# A nanobody against L-rhamnose mutarotase, swap by swap

The target is L-rhamnose mutarotase from a Chloroflexota bacterium.

Target sequence: MAMHSAGPYMLKEWNTSMQRIAFALPIKPDRVDEYRRTHAAVWEELQEENTRAGIRNFSVFLFGHHAIGYLECDDWDRAGAYLDASDVQARWQALHEDILDVDTASGLVPLEMLEPVFYQE

Starting nanobody, numbered sequentially along the chain: QVQLVESGGGLVQPGGSLRLSCAASGFDLGKKYVYWVRQAPGKGPEWLSHMGGFGDNGKYTDSVKGRFTISRDNAKNTLYLQMNSLKPDDTAVYYCVARGFFRPGRYYWGQGTQVTVSS

Predicted complex (target, then binder):
């Protein structure tokens, strides 16, 4: 009987571990104050959409010309896919179209995932 | 399930025009960052133009600004590149590329369409 030969380590379909996600967004240097203003009154509809995506403990910090986001979720690939399909999120992104510093030649969207290097419970 | 199909390439003389189309299926093009990318023989990819999930405002590199126009028709789920004042240096395979905002490593590429600008 081979039902336990692979064990749970071979089946990664059910990842229940909480993920801690951090990212950076470049902001046009002359639009940081506008970014601050939009985030002082984040739409309730967007907050609800983030909750529906499975996001918890979402904080955004400013560092120079960058927004640094931190959030927690059970499955970032699922949460990211949900947000990428969301009409509410698309409208929020449209509001920031000329605030975020997007470089066509780089081929990158502005969101840069940050590498975790330490965690303490 | 996800597919991008380019069309509209061909042979054109310098100074001519072409309009490329990219039909998307399996996802909503209006919610993605979308790009036109070209690759000439022996060169790396050149990211020419993009639109965010907003529909209206195209962005361009300096090499094509003023000559090329990106647009999309969300009802047809189709991206376009209008190319005017074509030069021999524009000869390349042109690709449509789409990606989400929150999953930056997930790129969807078309198979490409050849544009040749020659006398």
């Amino acid at each position: 009987m081979a039902m336990h030969s692979a064990g749970p380590y071979m089946l990664k379909e059910w990842n229940t571990s909480m993920q801690r996600i951090a990212f950076a967004l470049p902001i046009k240097p002359d639009r940081v104050d506008e970014y601050r203003r939009t985030h002082a009154a984040v739409w309730e509809e967007l907050q609800e959409e983030n909750t529906r995506a499975g996001i918890r403990n979402f904080s955004v910090f400013l560092f120079g010309h960058h927004a640094i986001g931190y959030l927690e979720c059970d499955d970032w690939d699922r949460a990211g896919a949900y947000l990428d399909a969301s009409d509410v999120q698309a409208r929020w992104q449209a509001l920031h179209e000329d605030i975020l510093d997007v470089d066509t030649a780089s081929g990158l969207v502005p969101l840069e995932m940050l590498e975790p290097v330490f965690y303490q419970e | 399930q996800v597919q991008l199909v380019e069309s509209g390439g061909g042979l054109v003389q310098p100074g001519g025009s072409l309009r490329l189309s990219c039909a998307a299926s399996g996802f909503d093009l209006g919610k993605k960052y979308v790009y036109w990318v070209r690759q000439a023989p022996g060169k790396g990819p050149e990211w020419l133009s993009h639109m965010g999930g907003f529909g209206d405002n195209g962005k361009y590199t300096d090499s094509v600004k003023g000559r090329f126009t990106i647009s999309r028709d969300n009802a047809k789920n189709t991206l376009y590149l209008q190319m005017n004042s074509l030069k021999p240096d524009d000869t390349a395979v042109y690709y449509c590329v789409a990606r989400g905002f929150f999953r930056p490593g997930r790129y969807y590429w078309g198979q490409g369409t050849q544009v040749t600008v020659s006398s």

No lab measurement stands behind these notes: the structures are computed, and so is every effect, called from how a structure prediction model scores the interface.

Step 1. Three swaps arrive together in the binder: tyrosine 35 to tryptophan in CDR1, and phenylalanine 101 to methionine and phenylalanine 102 to asparagine in CDR3. Tyr35 packs against the target's Gly107. Phe101 covers Leu25, Gln93, Leu100, Pro110 and Leu111, while Phe102 sits among Trp76, Gly80, Leu83, Asp84, Gln89 and Leu111. The backbones of both phenylalanines hydrogen-bond to Asp84. The trio falls far behind in the prediction, and the starting design remains the current lead. The model finds no placement it trusts, so there are no new contacts to read. Losing two aromatic rings from a largely nonpolar patch may be part of the cause, but the three swaps cannot be separated.

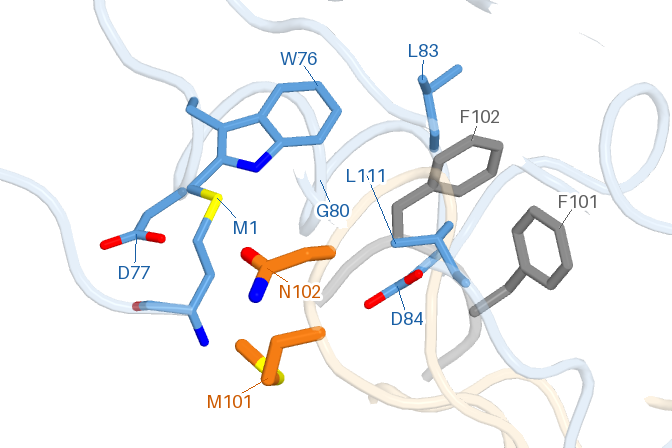
Close-up of phenylalanine 102 to asparagine and phenylalanine 101 to methionine, old side chains gray and new ones orange, with target residues including Trp76, Leu83, Asp84 and Leu111 in blue. Only one of the repeated predictions is pictured each time, with dashes for its possible hydrogen bonds; the text counts only contacts that most of the models share.

Step 2. Now tyrosine 35 changes alone, to leucine. In the current lead this CDR1 side chain rests on Gly107, in a loop of the target. The swap is disfavored by the calculation, and the lead stays. Again no reliable pose emerges. Leucine has neither tyrosine's ring nor its hydroxyl, and one or both may matter here.

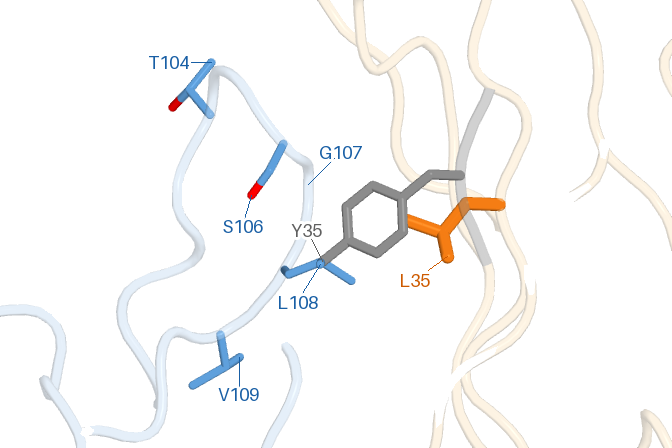
Close-up of tyrosine 35 to leucine, with the target's Thr104, Gly107, Leu108 and Val109.

Step 3. Lysine 31, also in CDR1, becomes asparagine. The lysine packs on Ala85, Ser86 and Asp87 of the target and forms a salt bridge with Asp87. With asparagine the binder is less likely to bind, by the model, so lysine is kept. The variant's position is too uncertain to list contacts. A likely reason is that asparagine is short and uncharged, offering Asp87 no opposite charge and Ala85 little nonpolar surface.

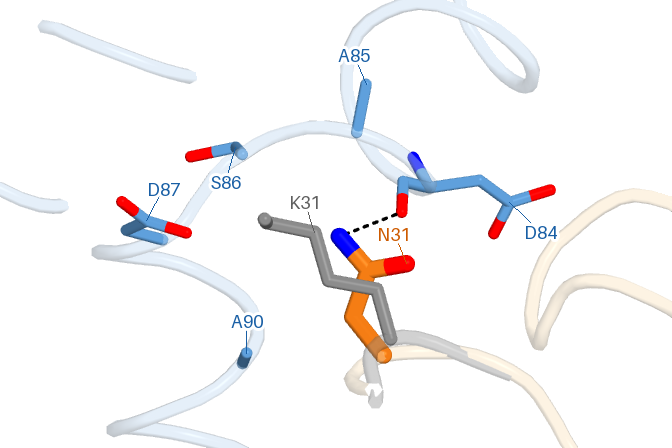
Close-up of lysine 31 to asparagine, with the target's Asp84, Ala85, Ser86, Asp87 and Ala90.

Step 4. Proline 104 in CDR3 is swapped for isoleucine. The proline makes only slight contact with Val109, Leu111 and Met113 of the target. Even so, the change is expected to hurt badly, and the lead does not move. The model gives no dependable view of the new side chain. The contacts don't explain so large a drop; proline's rigidity may help hold the loop in shape.

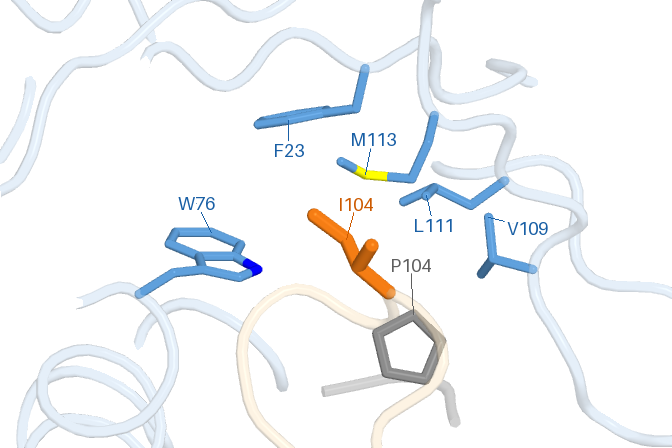
Close-up of proline 104 to isoleucine, with the target's Trp76, Val109, Leu111 and Met113.

Step 5. Phenylalanine 102 returns, this time alone and changed to tyrosine. Its ring lies against Trp76, Gly80, Leu83, Asp84, Gln89 and Leu111, and its backbone hydrogen-bonds to Asp84. Tyrosine comes out behind in the prediction, leaving phenylalanine in place. The modelled pose is not trustworthy enough to compare contacts. The ring is retained, so the added polar hydroxyl is the plausible culprit in a mostly nonpolar setting.

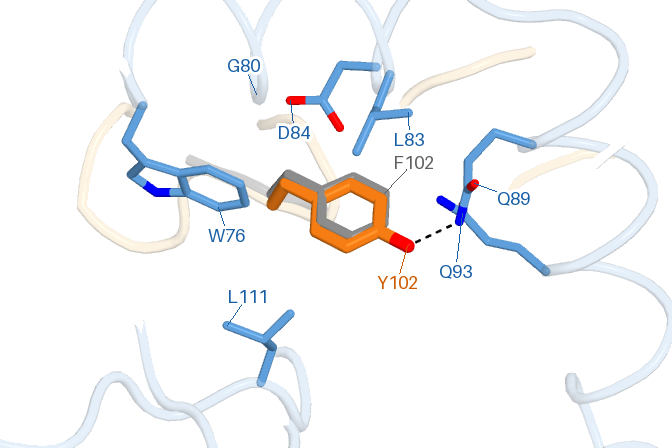
Close-up of phenylalanine 102 to tyrosine, with the target's Trp76, Leu83, Asp84, Gln89 and Leu111.

Step 6. Three swaps come as a set: tyrosine 33 to asparagine in CDR1, phenylalanine 54 to isoleucine in CDR2, and phenylalanine 101 to tyrosine in CDR3. Tyr33 packs on the target's Val109 and Pro110, Phe54 just grazes Ala90 and Ala94, and Phe101 covers Leu25, Gln93, Leu100, Pro110 and Leu111 while its backbone hydrogen-bonds to Asp84. Together they are predicted to diminish binding, and all three are dropped. No firm pose comes with the result. Added polarity at positions 33 and 101 may clash with nonpolar neighbors, but no single swap can be blamed.

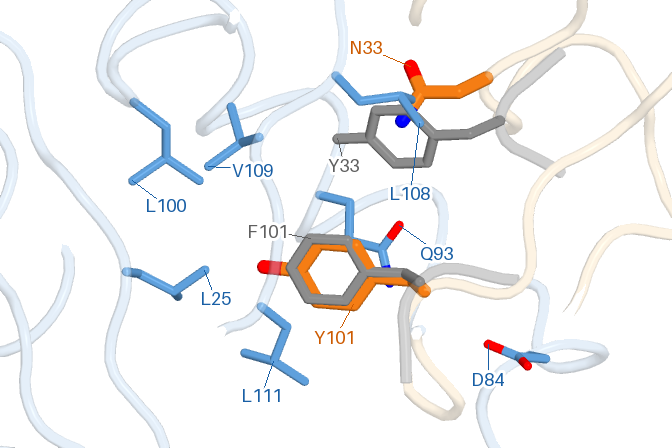
Close-up of phenylalanine 101 to tyrosine and tyrosine 33 to asparagine, with the target's Leu25, Leu100, Val109 and Leu111.

Step 7. Lysine 31 is tried as glutamine, which is longer than asparagine but equally uncharged. The lysine still packs on Ala85, Ser86 and Asp87 and pairs with the charge of Asp87. This swap, too, is disfavored by the calculation, so the current lead keeps its lysine. The new contacts cannot be read with confidence. Extra length does not appear to make up for the missing charge.

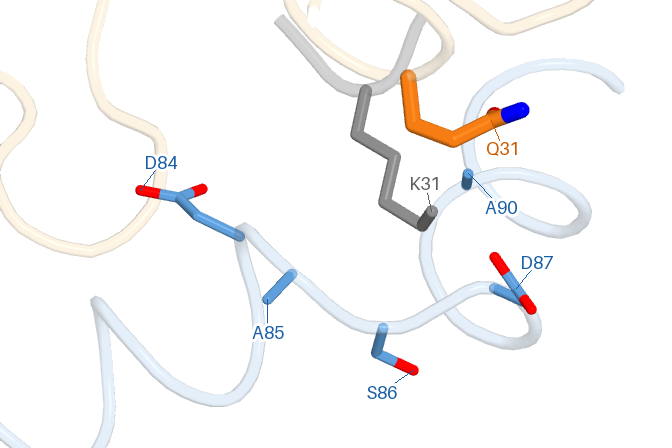
Close-up of lysine 31 to glutamine, the variant laid onto the earlier design's pose, with the target's Ala85, Ser86, Asp87 and Ala90.

Step 8. Arginine 106, in CDR3, becomes glycine. The arginine forms a salt bridge with Asp77, on a helix of the target. Without it the design is less likely to bind, by the model, and the arginine stays. The variant has no well-defined pose. Glycine has no side chain to answer the charge of Asp77, and it may also loosen the loop.

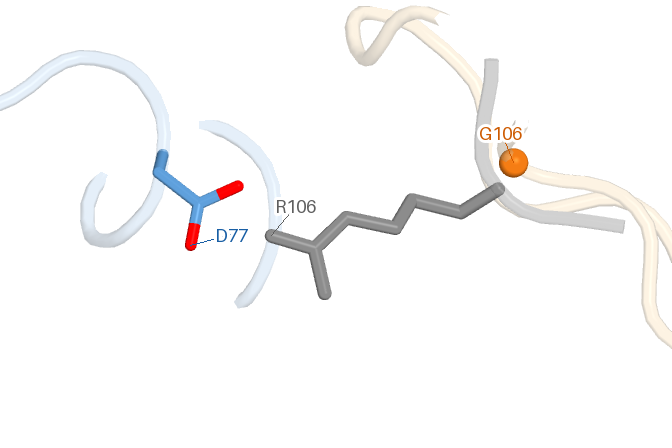
Close-up of arginine 106 to glycine, the variant laid onto the earlier design's pose, with the target's Asp77.

Step 9. Arginine 99, at the start of CDR3, is swapped for leucine. Its side chain hydrogen-bonds to the backbone of the target's Gly107 and packs on Val109. The prediction puts leucine far behind, and the lead is unchanged. Where the leucine would sit remains unclear. It could still meet Val109 as a nonpolar neighbor, but it cannot make the hydrogen bond, which may account for part of the loss.

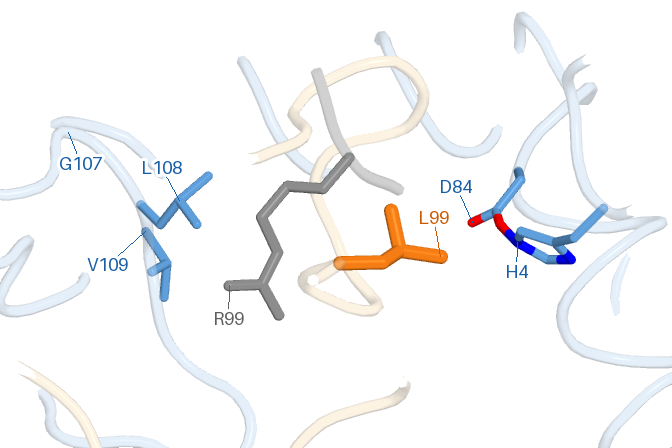
Close-up of arginine 99 to leucine, with the target's Asp84, Gly107, Leu108 and Val109.

Step 10. Phenylalanine 102 is changed to tryptophan. The old ring packs on Trp76, Gly80, Leu83, Asp84, Gln89 and Leu111, with a backbone hydrogen bond to Asp84. Tryptophan comes out ahead in the prediction and joins the current lead. It keeps every one of those contacts and adds Phe23, on a strand of the target. The larger aromatic surface probably fills this patch more fully.

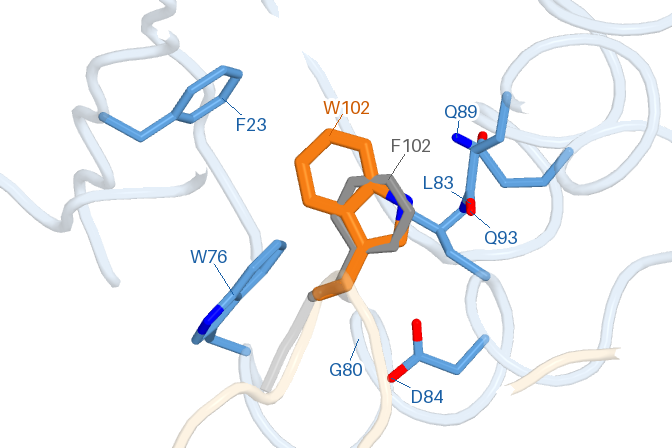
Close-up of phenylalanine 102 to tryptophan, with the target's Phe23, Trp76, Leu83, Asp84 and Gln89.

Step 11. On this new lead, lysine 31 becomes tryptophan. The lysine packs on Ala85 and Asp87 and keeps its salt bridge with Asp87. The swap is expected to hurt, and it is not carried forward. This time the contacts are visible: the whole pose shifts, and Trp31 lands on Ala94 and Glu97 instead. Elsewhere Tyr33 trades Pro110 for Leu108, Phe54 trades Ala90 for Glu97, and His50 loses Val102. Tryptophan is perhaps too bulky for the lysine's place.

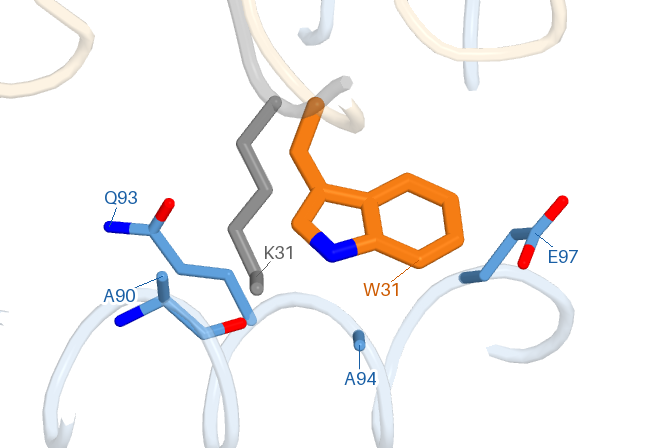
Close-up of lysine 31 to tryptophan, the old binder laid onto the new pose, with the target's Ala90, Gln93, Ala94 and Glu97.

Step 12. Glycine 53 in CDR2 is swapped for proline. The glycine has only a faint contact with Gln93, on a target helix. Proline is predicted to boost binding, and the current lead takes it on. Pro53 now packs on Ala90 and Gln93, and the side chain of Lys31 gains a hydrogen bond to the backbone of Ala85. In exchange, Tyr33 leaves Pro110 and Asn57 loses its contacts with Glu97. The likely gain is nonpolar surface where glycine had no side chain to offer.

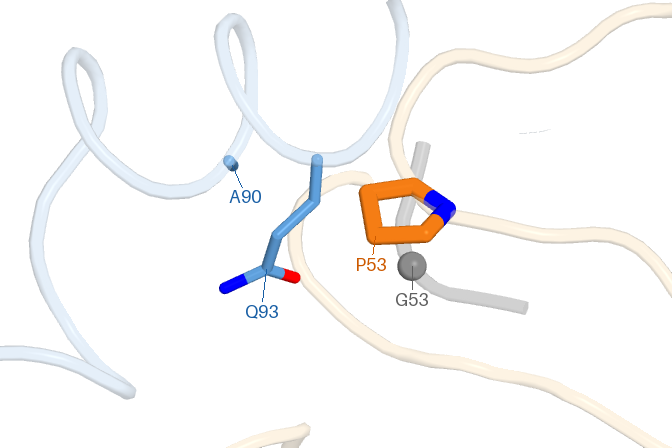
Close-up of glycine 53 to proline, with the target's Ala90 and Gln93.

Step 13. Another trio: tyrosine 33 to tryptophan, tyrosine 35 to serine, and proline 104 to tryptophan. In the lead these residues pack on Val109, Gly107 and Leu111 of the target, respectively. The combination is far less likely to bind, by the model, and none of it is kept. No convincing pose is found. Serine removes a whole ring beside Gly107, while the tryptophans may be too large, but the set does not show which swap matters most.

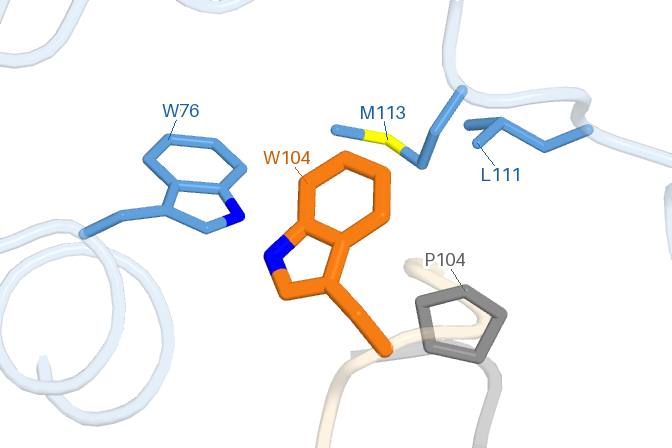
Close-up of proline 104 to tryptophan, with the target's Trp76, Leu111 and Met113.

Step 14. Phenylalanine 54 in CDR2 becomes glycine. The ring packs on Ala90 and Arg91 of the target. The swap is favored by the calculation, and glycine enters the current lead. Gly54 only skims Ala90 and Ala94; Tyr33 regains Pro110, while Lys31 gives up its hydrogen bond to the backbone of Ala85. These contacts don't readily explain the gain. They suggest only that the phenylalanine's packing was worth little.

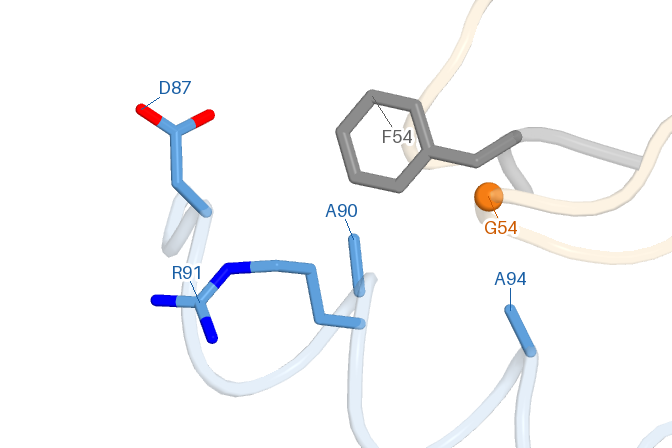
Close-up of phenylalanine 54 to glycine, with the target's Asp87, Ala90, Arg91 and Ala94.

Step 15. Arginine 103 in CDR3 is swapped for glutamine. The arginine forms a salt bridge with Asp77, packs on Gly80 and Ala81, and hydrogen-bonds to Asp84 through its backbone. The prediction barely distinguishes the two designs, so the lead stays as it was. Glutamine loses the salt bridge but keeps the packing and the backbone bond; Pro104 also lets go of Val109. The charge pair with Asp77 seems to contribute little from this position.

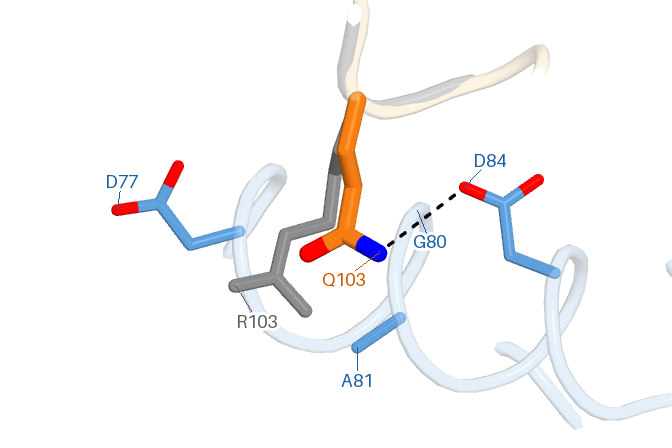
Close-up of arginine 103 to glutamine, with the target's Asp77, Gly80, Ala81 and Asp84.

Step 16. Tyrosine 33 changes alone, to isoleucine. The tyrosine packs on Val109 and Pro110. By the model, binding is expected to suffer greatly, and tyrosine remains. Ile33 has no steady contact with the target, and Trp47 loses Ala105 and Gly107. Small gains, Phe101 on Val109 and Pro104 on Met113, do not compensate. Isoleucine is smaller and has no ring, so it probably cannot cover the same surface.

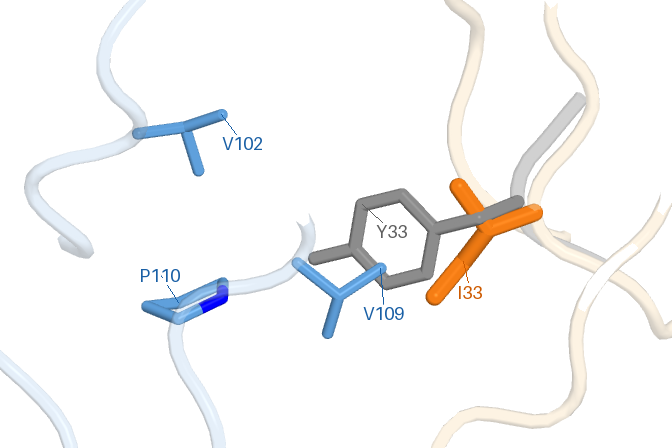
Close-up of tyrosine 33 to isoleucine, with the target's Val102, Val109 and Pro110.

Step 17. Tryptophan 102 is changed to methionine. The tryptophan packs on Phe23, Trp76, Gly80, Leu83, Gln89 and Leu111, with hydrogen bonds to Gln89 and, from its backbone, to Asp84. Methionine comes out behind in the prediction, and the lead holds on to tryptophan. Met102 keeps much of the patch and the backbone bond but loses Phe23 and Gln89. Lys32 also loses a hydrogen bond to the backbone of Asp84, and Phe101 loses Leu100. A flexible, nonpolar chain seems a poor stand-in for a broad ring.

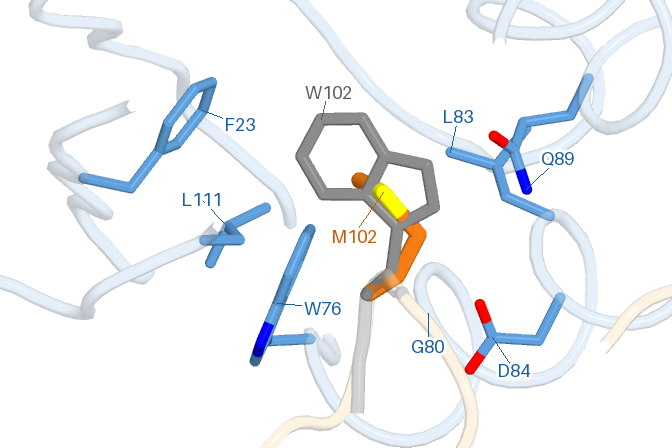
Close-up of tryptophan 102 to methionine, with the target's Phe23, Trp76, Leu83, Gln89 and Leu111.

Step 18. Three swaps are made at once: lysine 31 to leucine, glycine 55 to serine in CDR2, and arginine 103 to glutamine. Lys31 packs on Ala85, Ser86, Asp87 and Ala90 and pairs with Asp87; Gly55 lies lightly by Ala94 and Glu97; Arg103 has the contacts described in step 15. The set is predicted to boost binding, and all three enter the current lead. Leu31 still packs on Ala85, Asp87 and Ala90, Ser55 hydrogen-bonds to Glu97, and Gln103 again gives up only the salt bridge. Pro104 gains Met113, while His50 loses Val102. Nonpolar packing by leucine and the new hydrogen bond may both help, but their shares are unknown. Glutamine 103 made no real difference alone.

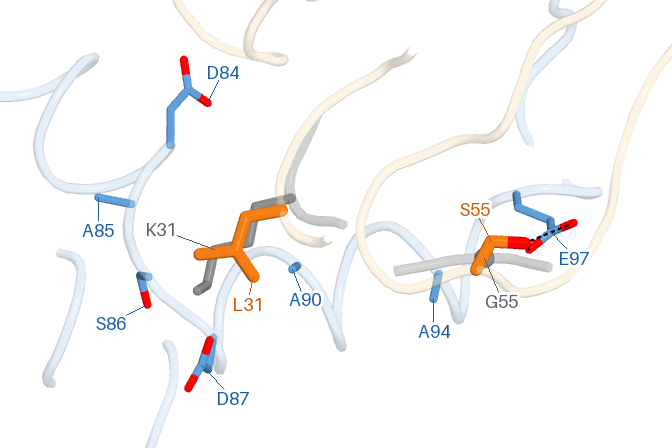
Close-up of lysine 31 to leucine and glycine 55 to serine, with the target's Ala85, Asp87, Ala90, Ala94 and Glu97.

Step 19. Tryptophan 102 is swapped for threonine. The tryptophan packs on Phe23, Trp76, Gly80, Leu83, Asp84, Gln89 and Leu111, and its backbone hydrogen-bonds to Asp84. Threonine drops far behind in the prediction and is not kept. Its pose cannot be relied on. A small, partly polar side chain probably leaves most of that surface uncovered.

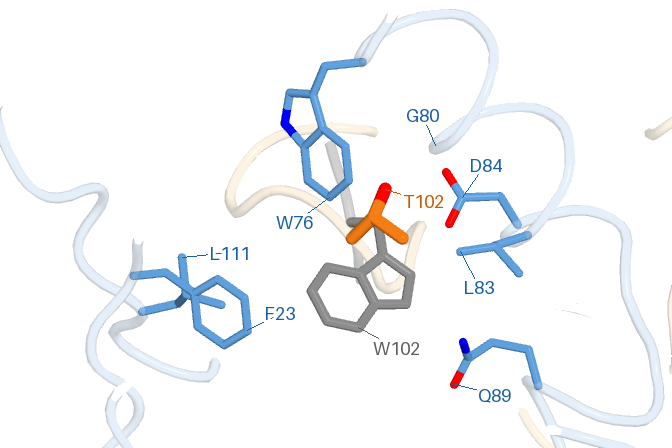
Close-up of tryptophan 102 to threonine, with the target's Phe23, Trp76, Leu83, Asp84, Gln89 and Leu111.

The best design overall is therefore the one from step 18, with leucine 31, proline 53, glycine 54, serine 55, tryptophan 102 and glutamine 103. It is predicted to bind far better than the starting design.

Final nanobody: QVQLVESGGGLVQPGGSLRLSCAASGFDLGLKYVYWVRQAPGKGPEWLSHMGPGSDNGKYTDSVKGRFTISRDNAKNTLYLQMNSLKPDDTAVYYCVARGFWQPGRYYWGQGTQVTVSS

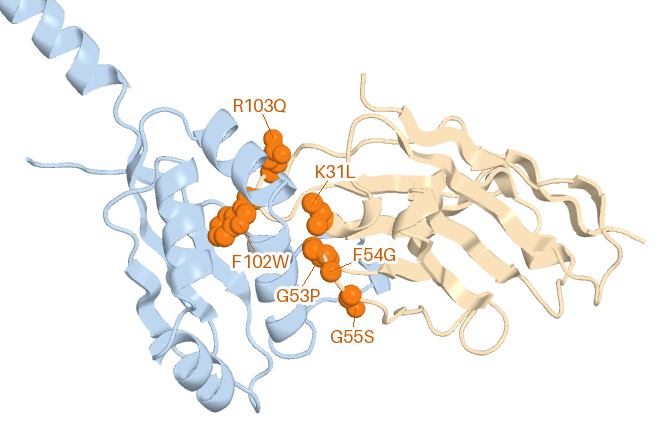
The whole final complex, target in pale blue and binder in pale orange, with the side chains that differ from the start shown as orange spheres.

What does this target want from a binder? The predictions favor a broad aromatic side chain at 102, against Phe23, Trp76, Leu83 and Leu111. Tryptophan beats phenylalanine there, while tyrosine, methionine and threonine all lose ground. Next to it, phenylalanine 101 is best left alone, though its replacements were tried only in company.

Tyrosines 33 and 35 also look worth keeping, beside Val109 and Gly107: isoleucine at 33 and leucine at 35 each fail alone. Arginine 99 and proline 104 tolerate their single swaps very poorly, even though proline's contacts are slight.

Facing the helix that carries Ala90 and Gln93, proline suits position 53 and glycine suits 54. Serine at 55 can reach Glu97, but its benefit was never isolated. At 31, asparagine, glutamine and tryptophan are disfavored; leucine does well only as part of a set, so a compact nonpolar residue there is promising, not proven.

Charge needs case-by-case judgment. Arginine 103 can give up its salt bridge with Asp77 at no clear cost. Losing arginine 106 was predicted to hurt in the starting design, yet the final model shows no contact from it, so its role is unsettled. Above all, avoid small or polar replacements in the aromatic patch around 102, and avoid assuming that more bulk or more contacts must mean stronger predicted binding.